The binder, an antibody Fv, covered a largely helical face of barstar, the barnase inhibitor, from Zymobacter palmae. This surface mixed acidic and basic side chains with leucines and aromatic rings.

Target sequence: MSIAIIEGKAIEKEKDVYVQVASQIDFGVGYGYNYHAFLDRLGYDLERPIHIVWKDHAVSKDVLGRDFDRLVDLMEQIKRDDERFCPEGERFTFSLE

Starting Fv: VH: EVQLVESGGGLVQPGGSLRLSCAASGYTYTILPIHWVRQAPGKGLEWIGGIHHRSGGTIFSPKFKGRFTISADTSKNTAYLQMNSLRAEDTAVYYCARFGPLGFFPYWGQGTLVTVSS VL: DIQMTQSPSSLSASVGDRVTITCRASSSISSSLLHWYQQKPGKAPKLLIYSYDYLESGVPSRFSGSRSGTDFTLTISSLQPEDFATYYCQQSYDLTTFGQGTKVEIK

Modelled complex:
């Protein structure tokens, strides 16, 4: 199980999410620390299981606005896709705390 | 740069079968999630279905369930659309496209024409 | 199934005009899961806008998207000759469906 914790109070810009997650889960060589690189790694490239915890997410939402909503929607769609096609124990999951 | 190339289109009689291929290149990882979309002459885009990149599971529009199947060969970075019991209304350009995590299609092939002529 | 209804089905406009195209979902969908495509004759569709208002890389800033309830709008602020095309919306909230398309013709 690969686990990453996003410290929501330490998020000042979108890139901080990409940096925090990649410091805890190996995103591999050539990772670009941007939205498209994050979605490709998380959605397709990385082996499961993976779990992301976004602590103090409301603070992050205030800072990031609709970019926060887009990242949560991305993670929700990846989670739903894995629920449809993958057995338990081989899924991406996440929680907002 | 990701490129998708469809092949296998052509003229087929009603009731016949045809297998389309979608070869992917320019990606640093294995097979991408490939979906198929068709467009009849002068008509709009119609989603057929796709294959999940990790599990190999398939999903289909209810309209196409049963006659069409989708598979992939990861060693060739190629997805396939097997079409059986073809009808005149299946005449269309068939596109393959890379499915994104939010369900948009950032990369498309140029399409392959299938003509079903009675 | 979620149906996407575009209006108008076609329009004619002059270079420099502001053009709007509307796509209505048959039921509520997440706005992050509504996307727009441009298709020129004889070519594959091209992604313009994802998640209703995020421009794909390389798309000119004259294209924009907006939302009001179940209505999504694509706007071209100043129509250019290269914008002659058919435009499609697409939802990914429940399976995938495309709108019927809107053909934009330049006078």
């Amino acid at each position: 199980m690969s686990i990453a914790i996003i410290e929501g109070k330490a998020i000042e810009k979108e890139k901080d999410v990409y940096v925090q997650v990649a410091s805890q889960i190996d995103f591999g060589v050539g990772y670009g620390y941007n939205y498209h690189a994050f979605l490709d790694r998380l959605g397709y490239d990385l082996e499961r299981p993976i779990h992301i915890v976004w602590k103090d997410h409301a603070v992050s939402k205030d800072v990031l606005g609709r970019d926060f909503d887009r990242l949560v929607d991305l993670m929700e769609q990846i989670k739903r896709d894995d629920e449809r096609f993958c057995p338990e124990g081989e899924r991406f999951t996440f929680s907002l705390e | 740069e990701v490129q998708l190339v469809e092949s296998g289109g052509g003229l087929v009689q009603p009731g016949g079968s045809l297998r389309l291929s979608c070869a992917a290149s320019g990606y640093t990882y294995t097979i991408l999630p490939i979906h198929w979309v068709r467009q009849a002459p002068g008509k709009g885009l119609e989603w057929i279905g796709g294959i999940h990149h990790r599990s190999g599971g398939t999903i289909f529009s209810p309209k196409f369930k049963g006659r069409f199947t989708i598979s992939a060969d990861t060693s060739k970075n190629t997805a396939y659309l097997q079409m059986n019991s073809l009808r005149a209304e299946d005449t269309a350009v068939y596109y393959c496209a890379r499915f994104g995590p939010l369900g948009f299609f950032p990369y498309w092939g140029q399409g392959t024409l299938v003509t079903v002529s009675s | 199934d979620i149906q996407m209804t575009q209006s108008p089905s076609s329009l004619s406009a002059s270079v420099g005009d502001r053009v709007t195209i509307t796509c209505r979902a048959s039921s509520s969908i997440s706005s992050s899961l509504l996307h727009w495509y441009q298709q020129k004759p004889g070519k594959a569709p091209k992604l313009l806008i994802y998640s209703y208002d995020y421009l794909e890389s390389g798309v000119p800033s004259r294209f924009s998207g907006s939302r009001s309830g179940t209505d999504f709008t694509l706007t071209i602020s100043s129509l250019q000759p290269e914008d002659f095309a058919t435009y499609y919306c697409q939802q990914s909230y429940d399976l995938t469906t495309f709108g019927q398309g809107t053909k934009v013709e330049i006078k």

All structures were computed, and every statement about binding came from a prediction rather than a measurement. Residues were numbered sequentially along each chain, not by an antibody convention. Each candidate was made from the running best, initially the starting Fv.

The first candidate combined heavy-chain H52→Y and I59→Y with light-chain L33→Q. H52 had hydrogen-bonded to target D81 and lain against F85, while I59 had contacted target R84, and L33 target Q77. When these edits were introduced, predicted binding was essentially unchanged. Y59 hydrogen-bonded to target R84 and reached F85, but Y52 and Q33 only grazed the target, so gains and losses may have cancelled. The edits were not kept.

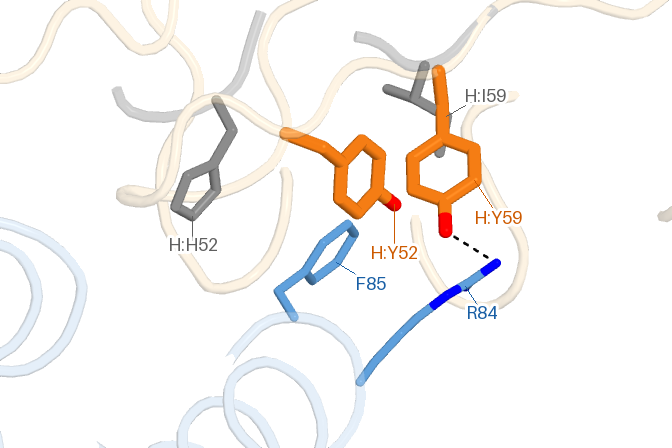
Heavy-chain H52→Y and I59→Y near target R84 and F85, with old side chains in gray, new ones in orange and target residues in blue. These views use one predicted model apiece and draw its polar contacts as dashes; the text counts only contacts that most of the models share.

Heavy-chain R54→Y replaced a CDR-H2 arginine that hydrogen-bonded to the backbone of target Y44 and L46 and lay against the like-charged target R48. Benchmarked against the running best, the variant ranked lower for predicted binding. The tyrosine could not be placed reliably, but the arginine's hydrogen bonds may have outweighed any repulsion.

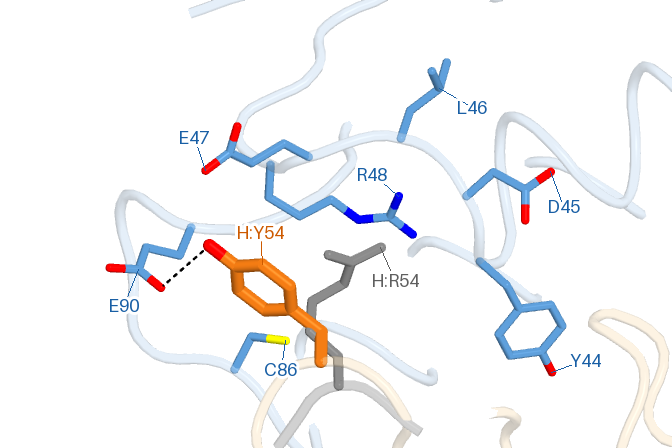
Heavy-chain R54→Y beside target residues Y44 to R48.

The next candidate carried heavy-chain Y27→G and T58→E with light-chain S30→D. The old contacts were faint: Y27 with target D40 and D45, T58 with target F85, and S30 with target D73. Computed binding strength seemed level with the running best, which was retained. G27 and E58 made no stable contact, and D30 sat near the like-charged target D73. These positions were probably too peripheral to matter much.

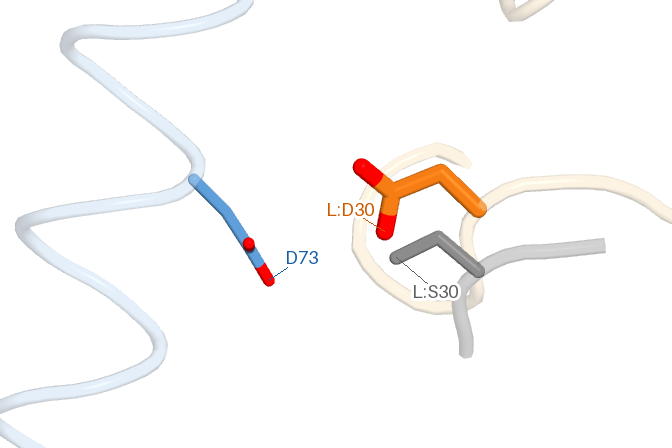
Light-chain S30→D near target D73.

Light-chain D53→S changed a CDR-L2 aspartate that formed a salt bridge with target R66. With this edit, the binder was expected to bind about as tightly, and D53 stayed. The serine hydrogen-bonded to the same arginine, suggesting that a neutral polar partner could stand in for the charge.

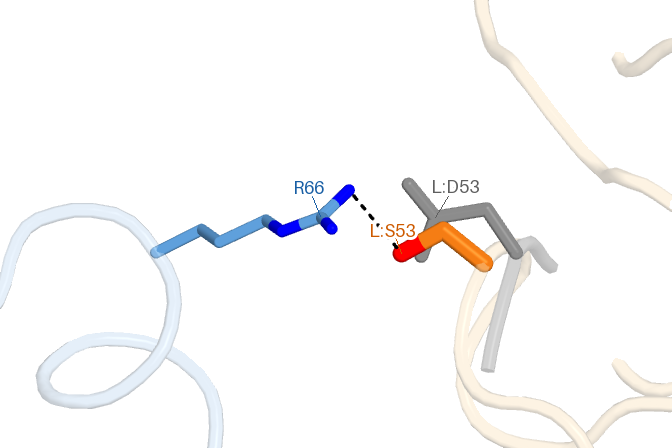
Light-chain D53→S beside target R66.

Light-chain D53→G was then assessed at the same site opposite target R66. The verdict was a predicted loss. The model gave no dependable position for the glycine. Unlike aspartate or serine, it offered the arginine no polar side chain, and it may also have loosened the loop.

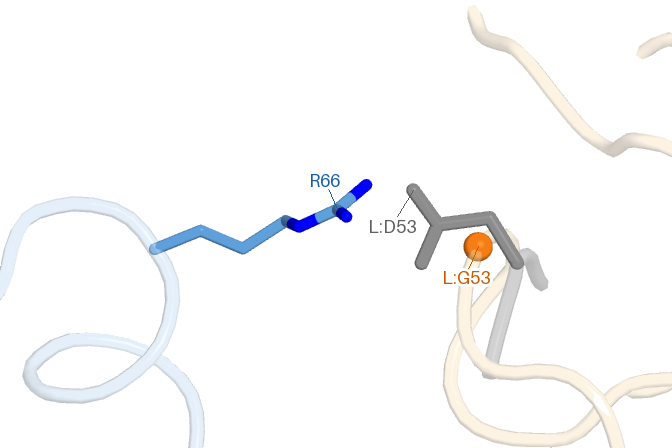
Light-chain D53→G beside target R66.

Heavy-chain F99→R altered a CDR-H3 residue whose backbone hydrogen-bonded to target Y44. Relative to the running best, the edit made the Fv a better predicted binder, and it was carried forward. R99 kept the backbone bond and added a salt bridge to target D81, while heavy-chain P101 and F104 gained contacts with target G43 and L39, respectively. Pairing with a nearby carboxylate was the likely benefit.

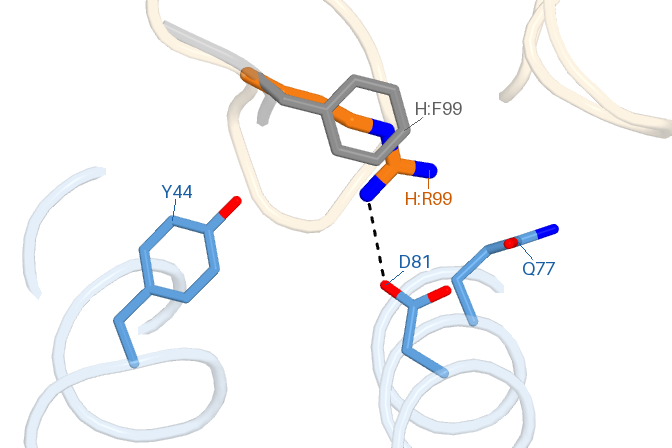
Heavy-chain F99→R with target Y44, Q77 and D81.

Heavy-chain P33→G replaced a CDR-H1 proline that rested against target Y44. When it was introduced into the running best, modelled binding was greatly weakened. Glycine made no lasting contact, and the salt bridge from heavy-chain R98 to target D40 disappeared. The proline ring probably supplied both a nonpolar surface for the tyrosine and rigidity that organized its neighbors.

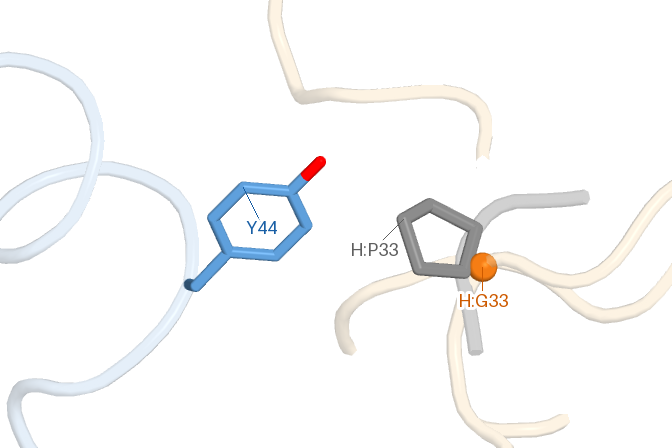
Heavy-chain P33→G beside target Y44.

Heavy-chain S55→N enlarged a serine lying against target F85. This candidate ranked below the running best for predicted binding. Asparagine exchanged that packing for a hydrogen bond to the backbone of target F85, which perhaps did not repay the cost of stripping water from the amide.

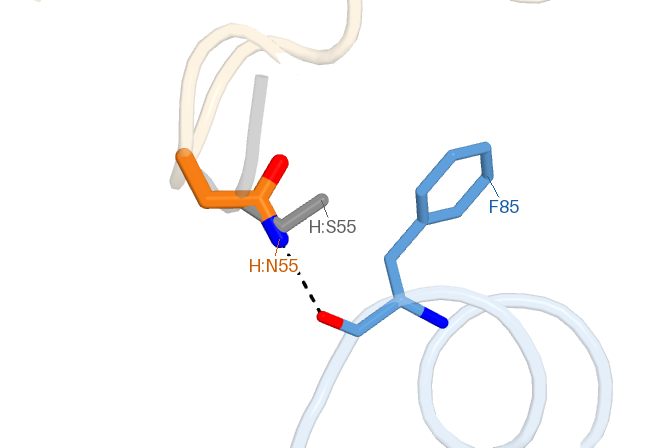
Heavy-chain S55→N beside target F85.

Heavy-chain R54→K, S55→N and G100→H were made together. R54 had lain against target R48 and S55 against target F85, and the G100 backbone had hydrogen-bonded to target Y44. Predicted binding strength seemed far lower than for the running best. None of the new residues was positioned with confidence, so contacts offered no explanation. S55→N had been unfavorable alone, but the larger drop could not be assigned to one edit.

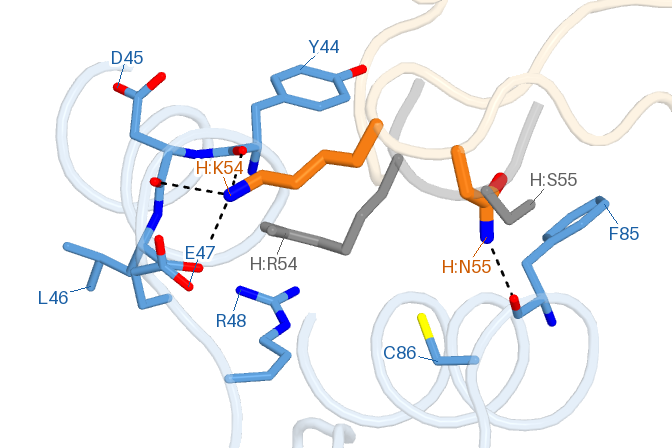
Heavy-chain R54→K and S55→N near target Y44 to R48 and F85.

Heavy-chain G100→R placed a long, basic side chain on the glycine whose backbone bonded to target Y44. With this edit, the binder was expected to bind more tightly, and it became the running best. R100 formed a salt bridge with target D40, hydrogen-bonded to target H36 and lay along H36 and L39. Heavy-chain R98 lost its own bridge to target D40 in this model, so the advantage may have come from combining charge pairing with added packing.

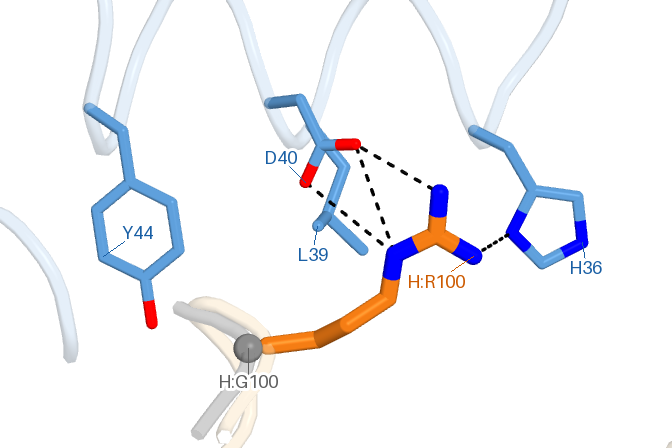
Heavy-chain G100→R with target H36, L39, D40 and Y44.

Heavy-chain T30→S and H52→Y were assessed with light-chain L33→Y. T30 had made no persistent contact, H52 had touched target F85, and L33 target Q77. The verdict was a predicted gain, and all three were carried forward. Y52 hydrogen-bonded to target D81 and packed against D81 and F85, Y33 bonded to the backbone of target D73, and S30 brushed target D45. The tyrosines plausibly helped by pairing a broad ring with a hydroxyl group. No edit was isolated, however, and Y52 had scarcely engaged the target in the first candidate, so its role appeared to depend on context.

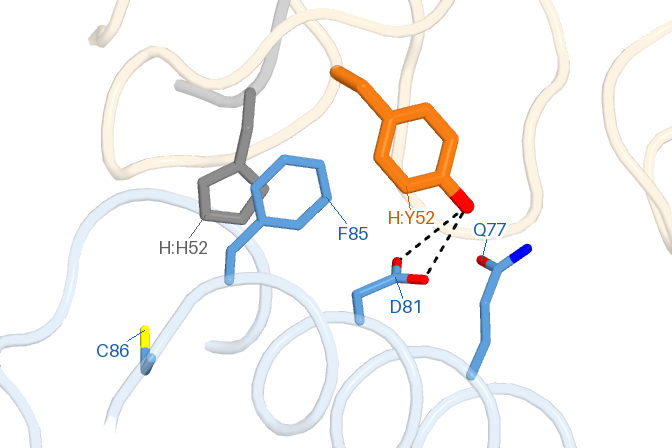
Heavy-chain H52→Y with target Q77, D81, F85 and C86.

Heavy-chain L102→T shortened a CDR-H3 leucine that packed against target D73 and L74 and bonded through its backbone to target Q77. Relative to the running best, the edit made the Fv a much poorer predicted binder. Threonine kept only the contact with target L74, and heavy-chain Y52 and H53 lost their contacts with target D81. A small, polar side chain probably could not fill this partly hydrophobic site.

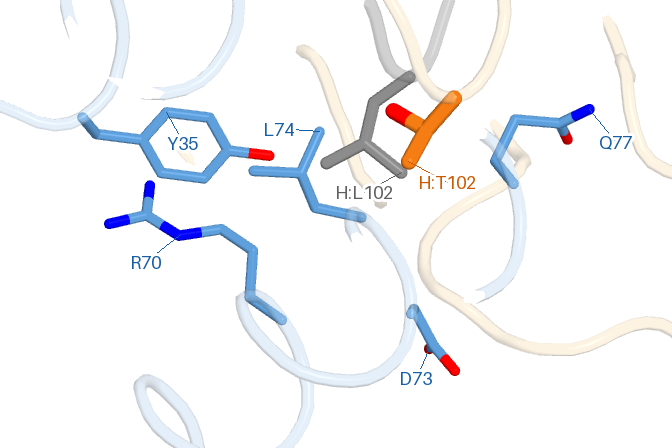
Heavy-chain L102→T among target Y35, R70, D73, L74 and Q77.

Heavy-chain I59→V trimmed a residue that leaned on target R84 and F85. Its introduction left computed binding essentially unchanged, and I59 was retained. Valine only skimmed target F85, suggesting that packing at this edge contributed little.

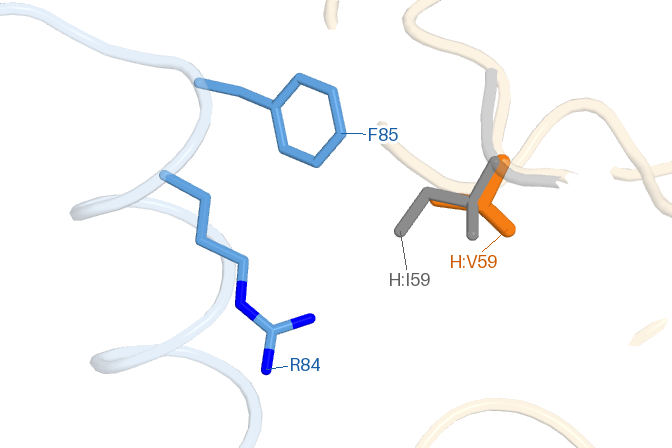
Heavy-chain I59→V near target R84 and F85.

Another candidate joined heavy-chain P101→E to light-chain Y54→M and S92→P. P101 had sat against target L39, D40 and Y44. Y54 had hydrogen-bonded to target R66 and D67 and contacted R70, while S92 had grazed target Q77. Benchmarked against the running best, the variant ranked far lower for predicted binding. E101 lay among target L39, G43, L74 and I78, M54 retained only a faint contact with target R70, and P92 had no stable partner. A carboxylate in nonpolar surroundings and the lost tyrosine bonds were both plausible causes, but could not be separated.

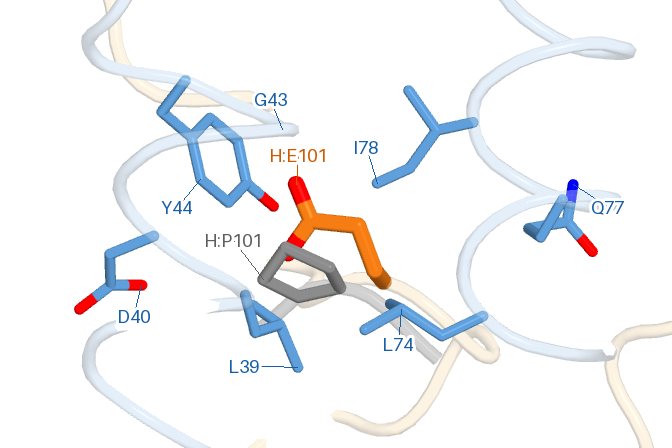
Heavy-chain P101→E among target residues including L39, G43, Y44, L74 and I78.

Heavy-chain I31→F put an aromatic ring in place of an isoleucine touching target Y44. Modelled binding strength seemed level with the running best, and the edit was not adopted. Phenylalanine met the same tyrosine, so either hydrophobic side chain apparently sufficed.

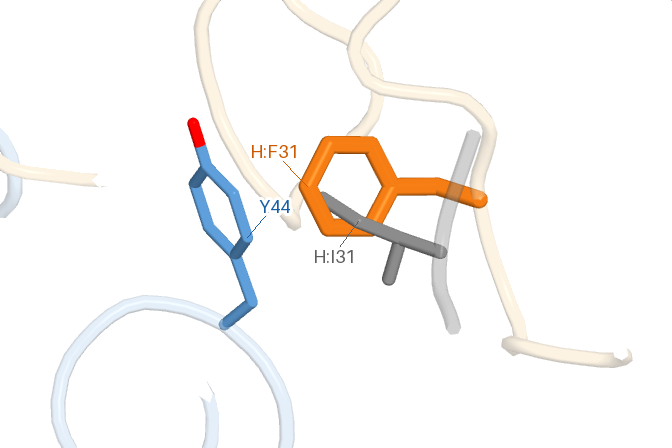
Heavy-chain I31→F beside target Y44.

The best design overall carried heavy-chain T30→S, H52→Y, F99→R and G100→R with light-chain L33→Y. Its predicted binding was far better than that of the starting Fv, and its interface was modelled with confidence.

Final Fv: VH: EVQLVESGGGLVQPGGSLRLSCAASGYTYSILPIHWVRQAPGKGLEWIGGIYHRSGGTIFSPKFKGRFTISADTSKNTAYLQMNSLRAEDTAVYYCARRRPLGFFPYWGQGTLVTVSS VL: DIQMTQSPSSLSASVGDRVTITCRASSSISSSYLHWYQQKPGKAPKLLIYSYDYLESGVPSRFSGSRSGTDFTLTISSLQPEDFATYYCQQSYDLTTFGQGTKVEIK

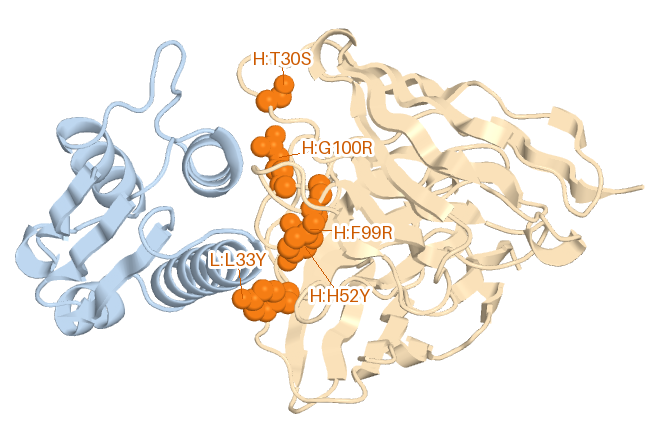
The final complex, with the target in pale blue, the binder in pale orange and side chains that differ from the start as orange spheres.

Taken together, the predictions favored a nonpolar core in which heavy-chain P33, P101 and L102 covered target L39, Y44 and L74, with single edits supporting P33 and L102. Beside this core they favored arginines at heavy-chain 99 and 100. R100 and R98 both paired with target D40 in the final model, although the bridge from R99 to target D81 did not persist. Tyrosines at heavy-chain 52 and light-chain 33, facing target D81 and D73, were favored as part of a combination. The predictions also supported keeping heavy-chain R54 by the target backbone at Y44 and L46, and aspartate or serine at light-chain 53 opposite target R66. Heavy-chain 31 and 59 tolerated other hydrophobic side chains. The changes to avoid were glycine at heavy-chain 33 or light-chain 53, and, in the heavy chain, tyrosine at 54, asparagine at 55, threonine at 102 and, less certainly, an acidic residue at 101.